# Tuning a minibinder against a Capnocytophaga acetyltransferase

The binder covers a surface of loops on an acetyltransferase from Capnocytophaga. Leucine, valine, isoleucine and proline form a hydrophobic patch there, bordered by polar side chains and lysines. The 94-residue minibinder meets this surface with its first and third helices.

Target sequence: MKEEIYIFGASGYAKETALLIQKIEEYTIKAFVDKDTKENNFISVNGYTYPIISEAHFYEICQYNKPNAVISIADASIVNNILNRFQDYCNFPNIIHPSSTFKGTYSIGIGNIIAYDCIFTEDVKVGSFNRFNMRITIGHDTTIGNNNHFNPLVSIAGNVKIGNNNLFGVNAVVLQNISIADNNIIGATSLVVKNIVKKGTYFGIPAKKLDI

Starting binder sequence: MTEEELGEMLREVVEGQAEYLYQVIAEEGLESFEEFEEDEKYQEMIALYRKALAAQRGQLGAVAEELTLEELIERIKELLEEEFEEQLEAYRAS

Predicted complex (target, then binder):
């Protein structure tokens, strides 16, 4: 019998995660969780309809058992807020599409979402609560911390060090031996050629910090 | 974007890899750019540059009208050779 799972988030990204879970067949989606839904709200994904429940309702469920959950939200601060409230009350399994490949030695934490056709190479270390959209590539000897969001088609080269709470726009590219600290946004299609130490939004070819 | 601005951009992109080139030279005992050109690390670098420039090609304005993606990559390769030679000289002097 499949285990039940709850999806935090009710956006288009949450629908993508629901599709992913439908294909894995390890879990049955019980509900989506949204902060303040008050009525019988529903969301449809691939011909199946699911209730949306409030976080307050989900918290009550947590009092009776320790449910499985996945956090399908791109904004790192919202993810951290949910973890501050629910981390001790839920199991957070990794949700990995079968088409994604770990080619060699690796380590991975918990609560990660790895969508379609991602490639992880040799000696890659991945922390927890990262979100990899489709067709992400991760080069050899790269380390990735926690709660990073990789939009489609992002390429991370070898020997890269990525901290926590970063967001990578669609098709961003990070060159070899680059370190990226915490709480940065890398704009879509940007090319990162230098270490990113100072918190900010970086954009362009080469990627440069925006003032403000 | 002007030709001068494009040249500055491409040079800046390549110079960002100076430390990496030095490291590859030291670790693999490279003696020439020809050895590096045959190395898988060179091919990986070129593939990443190609991906980034292809995504932005239509956004580079009037300069992109004058150059194909292949011509941009050839400029990158020339700049990589210059940077590689600088790093090789530095390594030999250390």
């Amino acid at each position: 019998m499949k285990e039940e799972i709850y999806i935090f988030g009710a956006s288009g990204y949450a629908k993508e995660t629901a599709l992913l879970i439908q294909k894995i067949e390890e879990y049955t989606i019980k509900a989506f969780v949204d902060k303040d839904t008050k009525e019988n709200n529903f969301i449809s994904v691939n011909g199946y309809t699911y209730p949306i429940i409030s976080e307050a309702h989900f918290y009550e469920i947590c009092q009776y058992n320790k449910p499985n959950a996945v956090i399908s939200i791109a904004d790192a601060s919202i993810v951290n807020n949910i973890l501050n409230r629910f981390q001790d009350y839920c199991n957070f399994p990794n949700i990995i599409h079968p088409s994604s490949t770990f080619k060699g030695t690796y380590s991975i934490g918990i609560g990660n979402i790895i969508a379609y056709d991602c490639i992880f190479t040799e000696d890659v270390k991945v922390g927890s609560f990262n979100r990899f959209n489709m067709r992400i590539t991760i080069g050899h000897d790269t380390t990735i911390g926690n709660n990073n969001h990789f939009n489609p088609l992002v390429s991370i080269a070898g020997n890269v060090k990525i901290g926590n709470n970063n967001l990578f726009g669609v098709n961003a590219v990070v060159l070899q031996n680059i370190s990226i600290a915490d709480n940065n946004i890398i704009g879509a299609t940007s090319l990162v050629v230098k270490n990113i130490v100072k918190k900010g939004t970086y954009f362009g070819i080469p990627a440069k910090k925006l003032d403000i | 974007m002007t030709e001068e601005e494009l040249g500055e951009m491409l040079r800046e992109v390549v110079e960002g890899q100076a430390e990496y080139l030095y490291q590859v030279i030291a670790e693999e005992g490279l003696e020439s750019f020809e050895e590096f050109e045959e190395d898988e690390k060179y091919q990986e670098m070129i593939a990443l540059y190609r991906k980034a420039l292809a995504a932005q090609r239509g956004q580079l304005g009037a300069v992109a009208e004058e150059l194909t993606l292949e011509e941009l990559i050839e400029r990158i390769k020339e700049l990589l050779e210059e940077e590689f030679e600088e790093q090789l000289e530095a390594y030999r002097a250390s």

Binder helix 1 reaches from target residues I205, P206 and K208 to Q176 and N177, while helix 3 covers S155, V173 and T189. Both helices touch the target's L175 and L191. Every mutation is in the binder, and each variant is compared with its parent sequence, the best design up to that point. All structures and outcomes here are computed, not measured, so real binding may differ.

## 1. What does G16Y do in helix 1?

G16Y is predicted to be very harmful. The glycine only grazes target V193, and with tyrosine the binder cannot be placed with confidence. The ring probably needs more room than this gap offers.

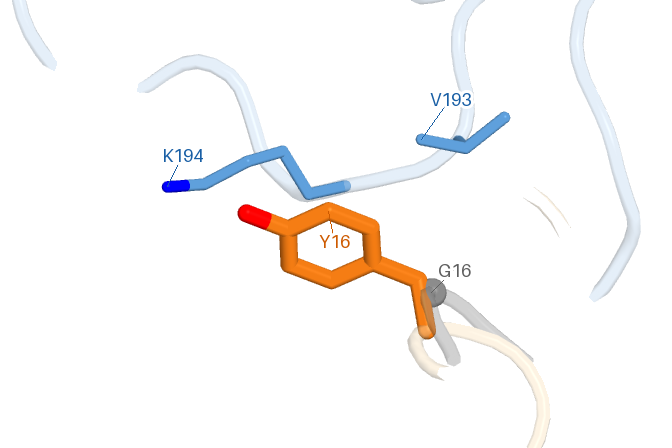
G16Y beside target V193 and K194, with the old side chain in gray, the new one in orange and target residues in blue. In every panel, a dashed line is a polar contact in that particular model; only those that persist from model to model count as bonds in the text.

## 2. How does Q56A in helix 3 fare?

Q56A is expected to help, and this variant becomes the parent sequence. Glutamine hydrogen-bonds to the side chain and backbone of target T189 and lies against T189 and I205. Alanine keeps only the I205 contact. Those hydrogen bonds may not repay the cost of immobilizing a flexible polar side chain and stripping away its water.

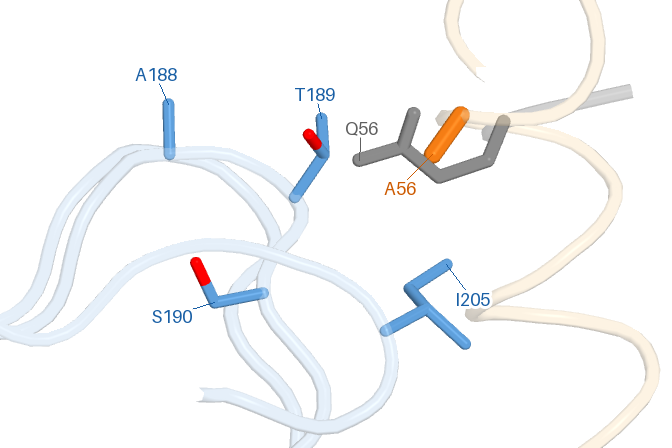
Q56A with target T189 and I205.

## 3. What happens when Y49F and A56H are combined?

Predicted affinity is much lower with Y49F and A56H. Phenylalanine retains the tyrosine's contacts with target L175 and L191. Histidine restores the hydrogen bonds to target T189 and touches G204 as well as I205, while binder A52 loses target V173. The bulkier histidine may shift helix 3, but the missing tyrosine hydroxyl could also be responsible.

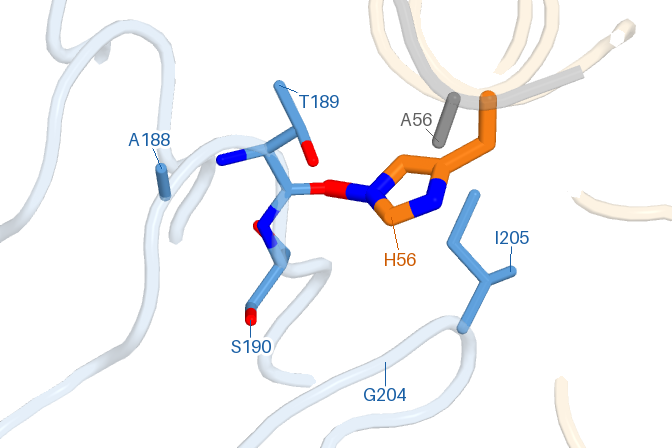
A56H with target T189, G204 and I205.

## 4. Does V13L make a difference?

V13L is predicted to be harmless but no real gain, so valine stays. Both side chains reach from helix 1 to target L191, I205 and P206, suggesting that valine already covers this hydrophobic spot and an extra carbon adds little.

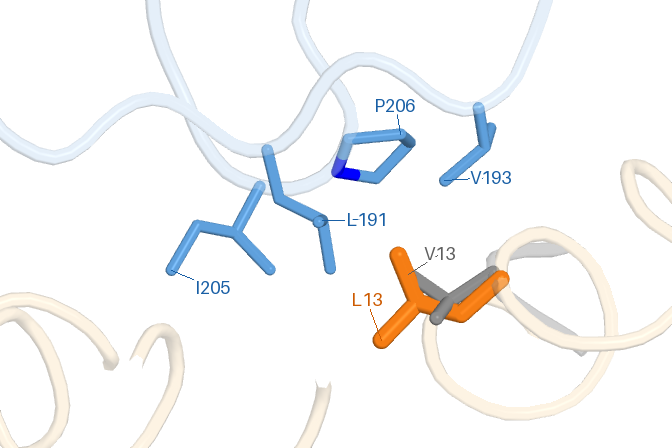
V13L among target L191, V193, I205 and P206.

## 5. What comes of L48I in helix 3?

L48I is predicted to diminish binding sharply. Leucine rests on target V173 and L175, whereas the isoleucine variant has no reliable placement. The two residues are the same size, so shape is the likely cause: isoleucine branches closer to the backbone and suits a helix less well.

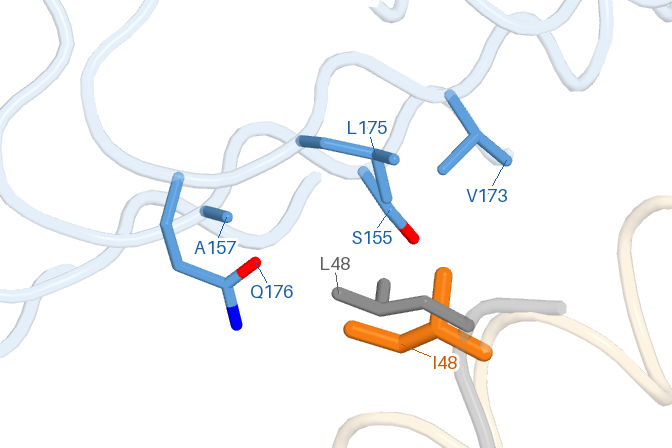
L48I overlaid on the parent's pose, near target V173 and L175.

## 6. How does Y20E affect the interface?

Y20E is expected to hurt badly. The helix 1 tyrosine lies against target Q176 and N177, and with glutamate no convincing complex emerges. A short, charged side chain probably cannot replace the broad ring against these neutral amides.

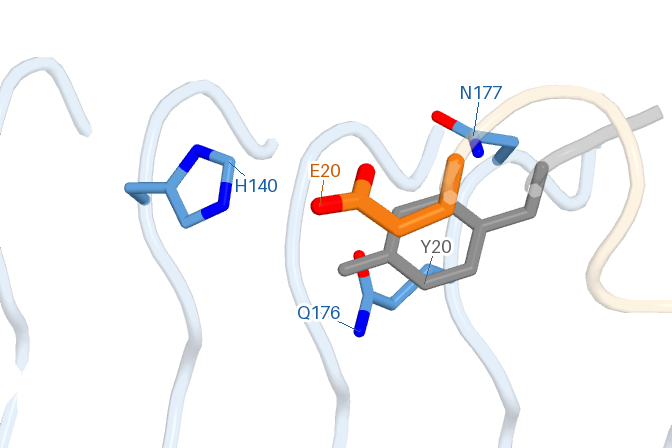
Y20E with target H140, Q176 and N177.

## 7. What is the effect of A52L?

The A52L variant is predicted to bind far more weakly. Alanine sits where helix 3 meets target V173 and L191, and leucine leaves the binder's position uncertain. Although its chemistry matches the patch, leucine is probably too large for the space.

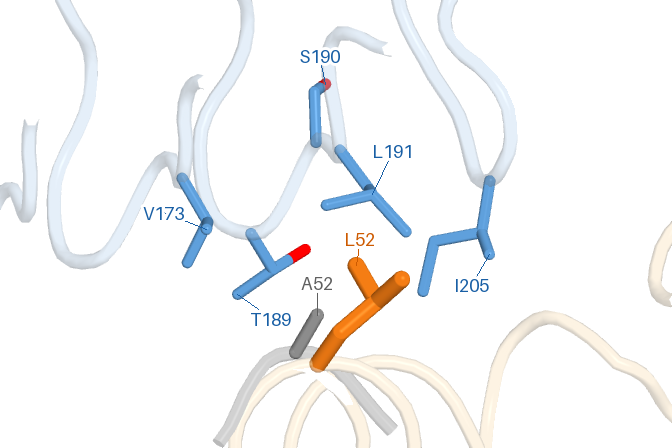
A52L laid onto the parent's pose, beside target V173 and L191.

## 8. How does the design respond to K51I?

A large drop in predicted affinity follows K51I. This helix 3 lysine hydrogen-bonds to target S155, N171 and the backbone of L153, and leans on S155 and V173. The isoleucine variant finds no clear binding position, plausibly because its side chain can donate none of those bonds.

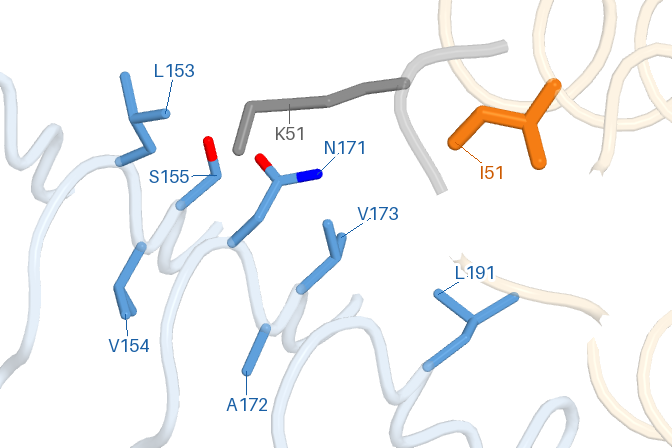
K51I superimposed on the parent's pose, with target L153, S155, N171 and V173.

## 9. What does G16A change?

G16A is predicted to boost binding and joins Q56A in the parent sequence. The added methyl turns a glancing touch on target V193 into steady packing. Nearby, binder Q17 gains a hydrogen bond to target Q176 but loses L175, and binder M9 loses target P206. Alanine seems to fill a gap too small for tyrosine, and it may also steady helix 1.

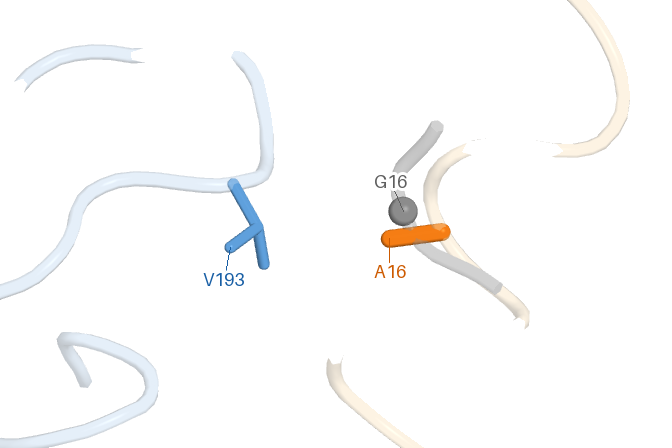
G16A next to target V193.

## 10. What follows from E12K in helix 1?

E12K is predicted to be strongly harmful. Glutamate touches target P206 and forms a salt bridge with K208, while the lysine variant yields no dependable complex. Reversing the charge probably turns attraction into repulsion.

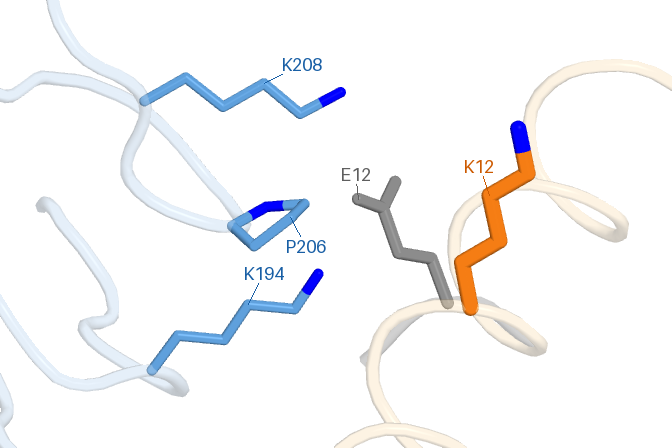
E12K overlaid on the parent's pose, near target K194, P206 and K208.

## 11. How do E12V and Y20T fare together?

Together, E12V and Y20T are expected to hurt greatly, and the binder's placement becomes unclear. Valine cannot form the salt bridge to target K208, and threonine lacks the ring that lies against target Q176. Either loss in helix 1 could account for the result.

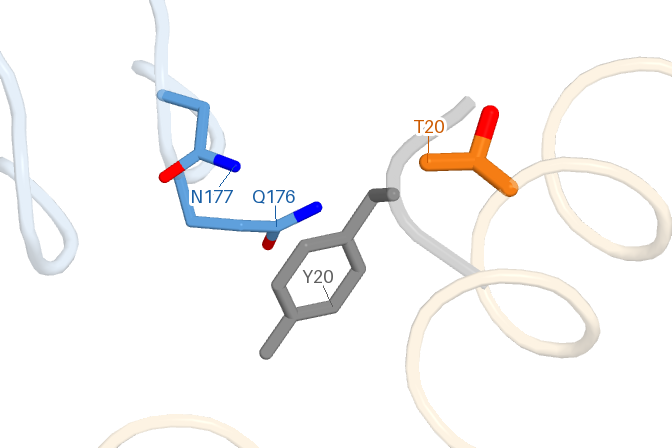
Y20T laid onto the parent's pose, beside target Q176 and N177.

## 12. What do Q17M and E83V do as a pair?

With Q17M and E83V, the design is predicted to bind more tightly, and both enter the parent sequence. In helix 1, methionine trades the glutamine's hydrogen bond to target Q176 for packing against L175 and Q176. Binder L48 also picks up target A157. Position 83, in helix 5, has no lasting contact with the target in either form. Better nonpolar packing at 17 is thus the likelier explanation, though neither mutation is tested alone.

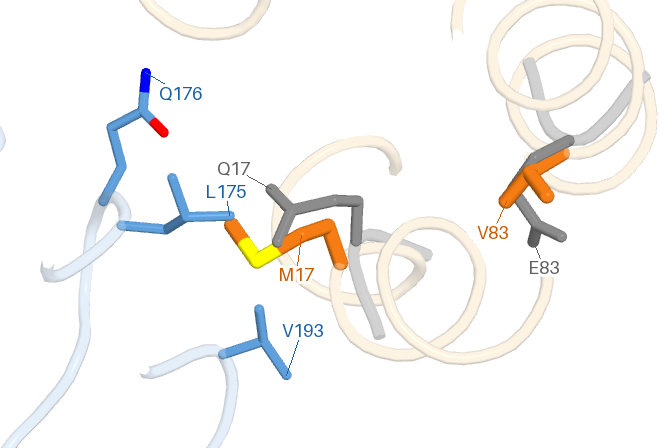
The Q17M and E83V variant, with target L175, Q176 and V193.

## 13. What happens with Y20M?

Y20M is predicted to diminish binding greatly. Without the tyrosine against target Q176 and N177, no well-defined complex appears. Taken with Y20E, this suggests that the site prefers tyrosine's flat ring, or perhaps its hydroxyl, to a flexible chain, whether charged or nonpolar.

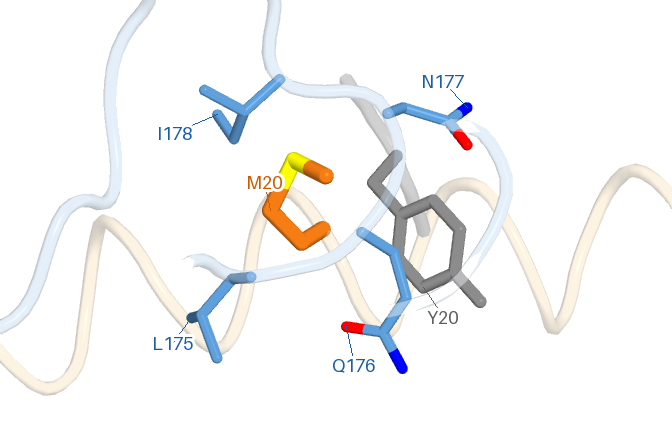
Y20M superimposed on the parent's pose, near target Q176 and N177.

## 14. How does M17L compare with the parent sequence?

Predicted affinity is far lower for M17L. Leucine keeps target L175 but loses Q176. Binder V13 gains target V193, but binder A16, L48 and Y49 lose target K194, A157 and L175, respectively. The branched side chain may unsettle both helices where slender methionine fits.

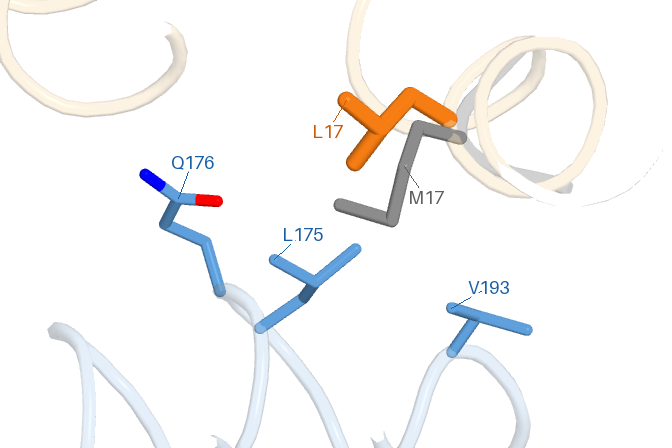
M17L with target L175, Q176 and V193.

## 15. And what about M17K?

M17K is expected to hurt severely, leaving no trustworthy placement. Lysine is long and unbranched like methionine, but it would bring a charge to the contact with target L175 and Q176. Burying that charge is probably costly.

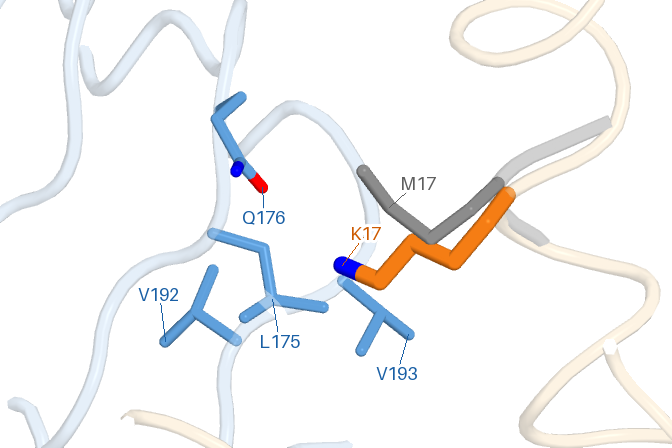
M17K overlaid on the parent's pose, beside target L175, Q176 and V193.

## 16. What is the result of E12Y?

The E12Y variant is predicted to bind much more weakly, and its position on the target is unresolved. Tyrosine could in principle stack on target P206, but that apparently cannot replace the glutamate's salt bridge with K208.

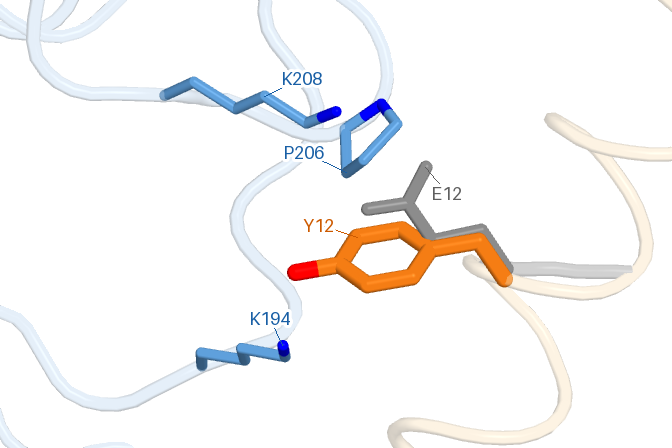
E12Y laid onto the parent's pose, with target K194, P206 and K208.

## 17. How does E12R turn out?

E12R is predicted to be highly harmful, with no credible complex. Arginine would put a positive charge near target P206 and K208. Every replacement tried here removes the negative charge and fares poorly, which points to the salt bridge as the important feature.

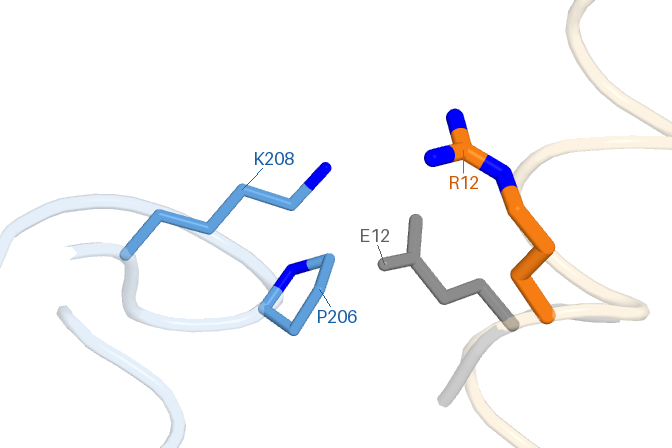
E12R superimposed on the parent's pose, near target P206 and K208.

## 18. What does E44Y do in helix 3?

E44Y lowers predicted affinity steeply. Glutamate only brushes target H140 and Q176, yet the tyrosine variant cannot be positioned reliably. These faint contacts do not explain so large an effect.

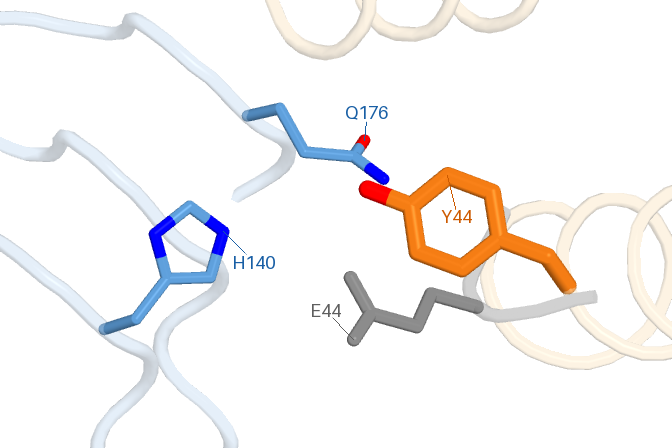
E44Y overlaid on the parent's pose, beside target H140 and Q176.

## Which design comes out best?

Variant 12, carrying G16A, Q17M, Q56A and E83V, is the best overall. Its interface is modelled with confidence, and its predicted affinity is much higher than that of the starting design.

Final binder sequence: MTEEELGEMLREVVEAMAEYLYQVIAEEGLESFEEFEEDEKYQEMIALYRKALAAARGQLGAVAEELTLEELIERIKELLEEVFEEQLEAYRAS

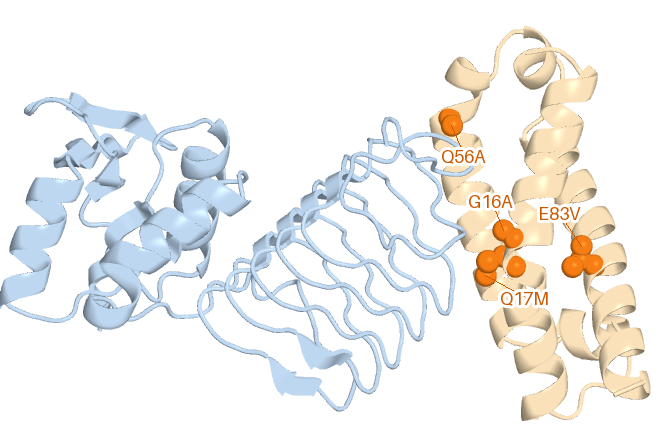
The final complex, with the target in pale blue, the binder in pale orange and side chains that differ from the start as orange spheres.

## What does this target want from a binder?

The predictions favor closely fitted nonpolar side chains over target V173, L175, L191, V193 and I205. On the binder, that means valine or leucine at 13, methionine at 17, leucine at 48 and the retained tyrosine at 49, with alanine at 16, 52 and 56, where space appears limited.

Around that patch, they favor binder E12 paired with target K208, binder K51 donating hydrogen bonds to target L153 and S155, and binder Y20 lying against target Q176 and N177.

They argue against bulky residues at binder positions 16 and 52, leucine or lysine at 17, isoleucine at 48, tyrosine at 44, and Y49F combined with A56H. Extra hydrogen bonds do not ensure tighter predicted binding: at position 56, a small alanine outperforms a hydrogen-bonding glutamine.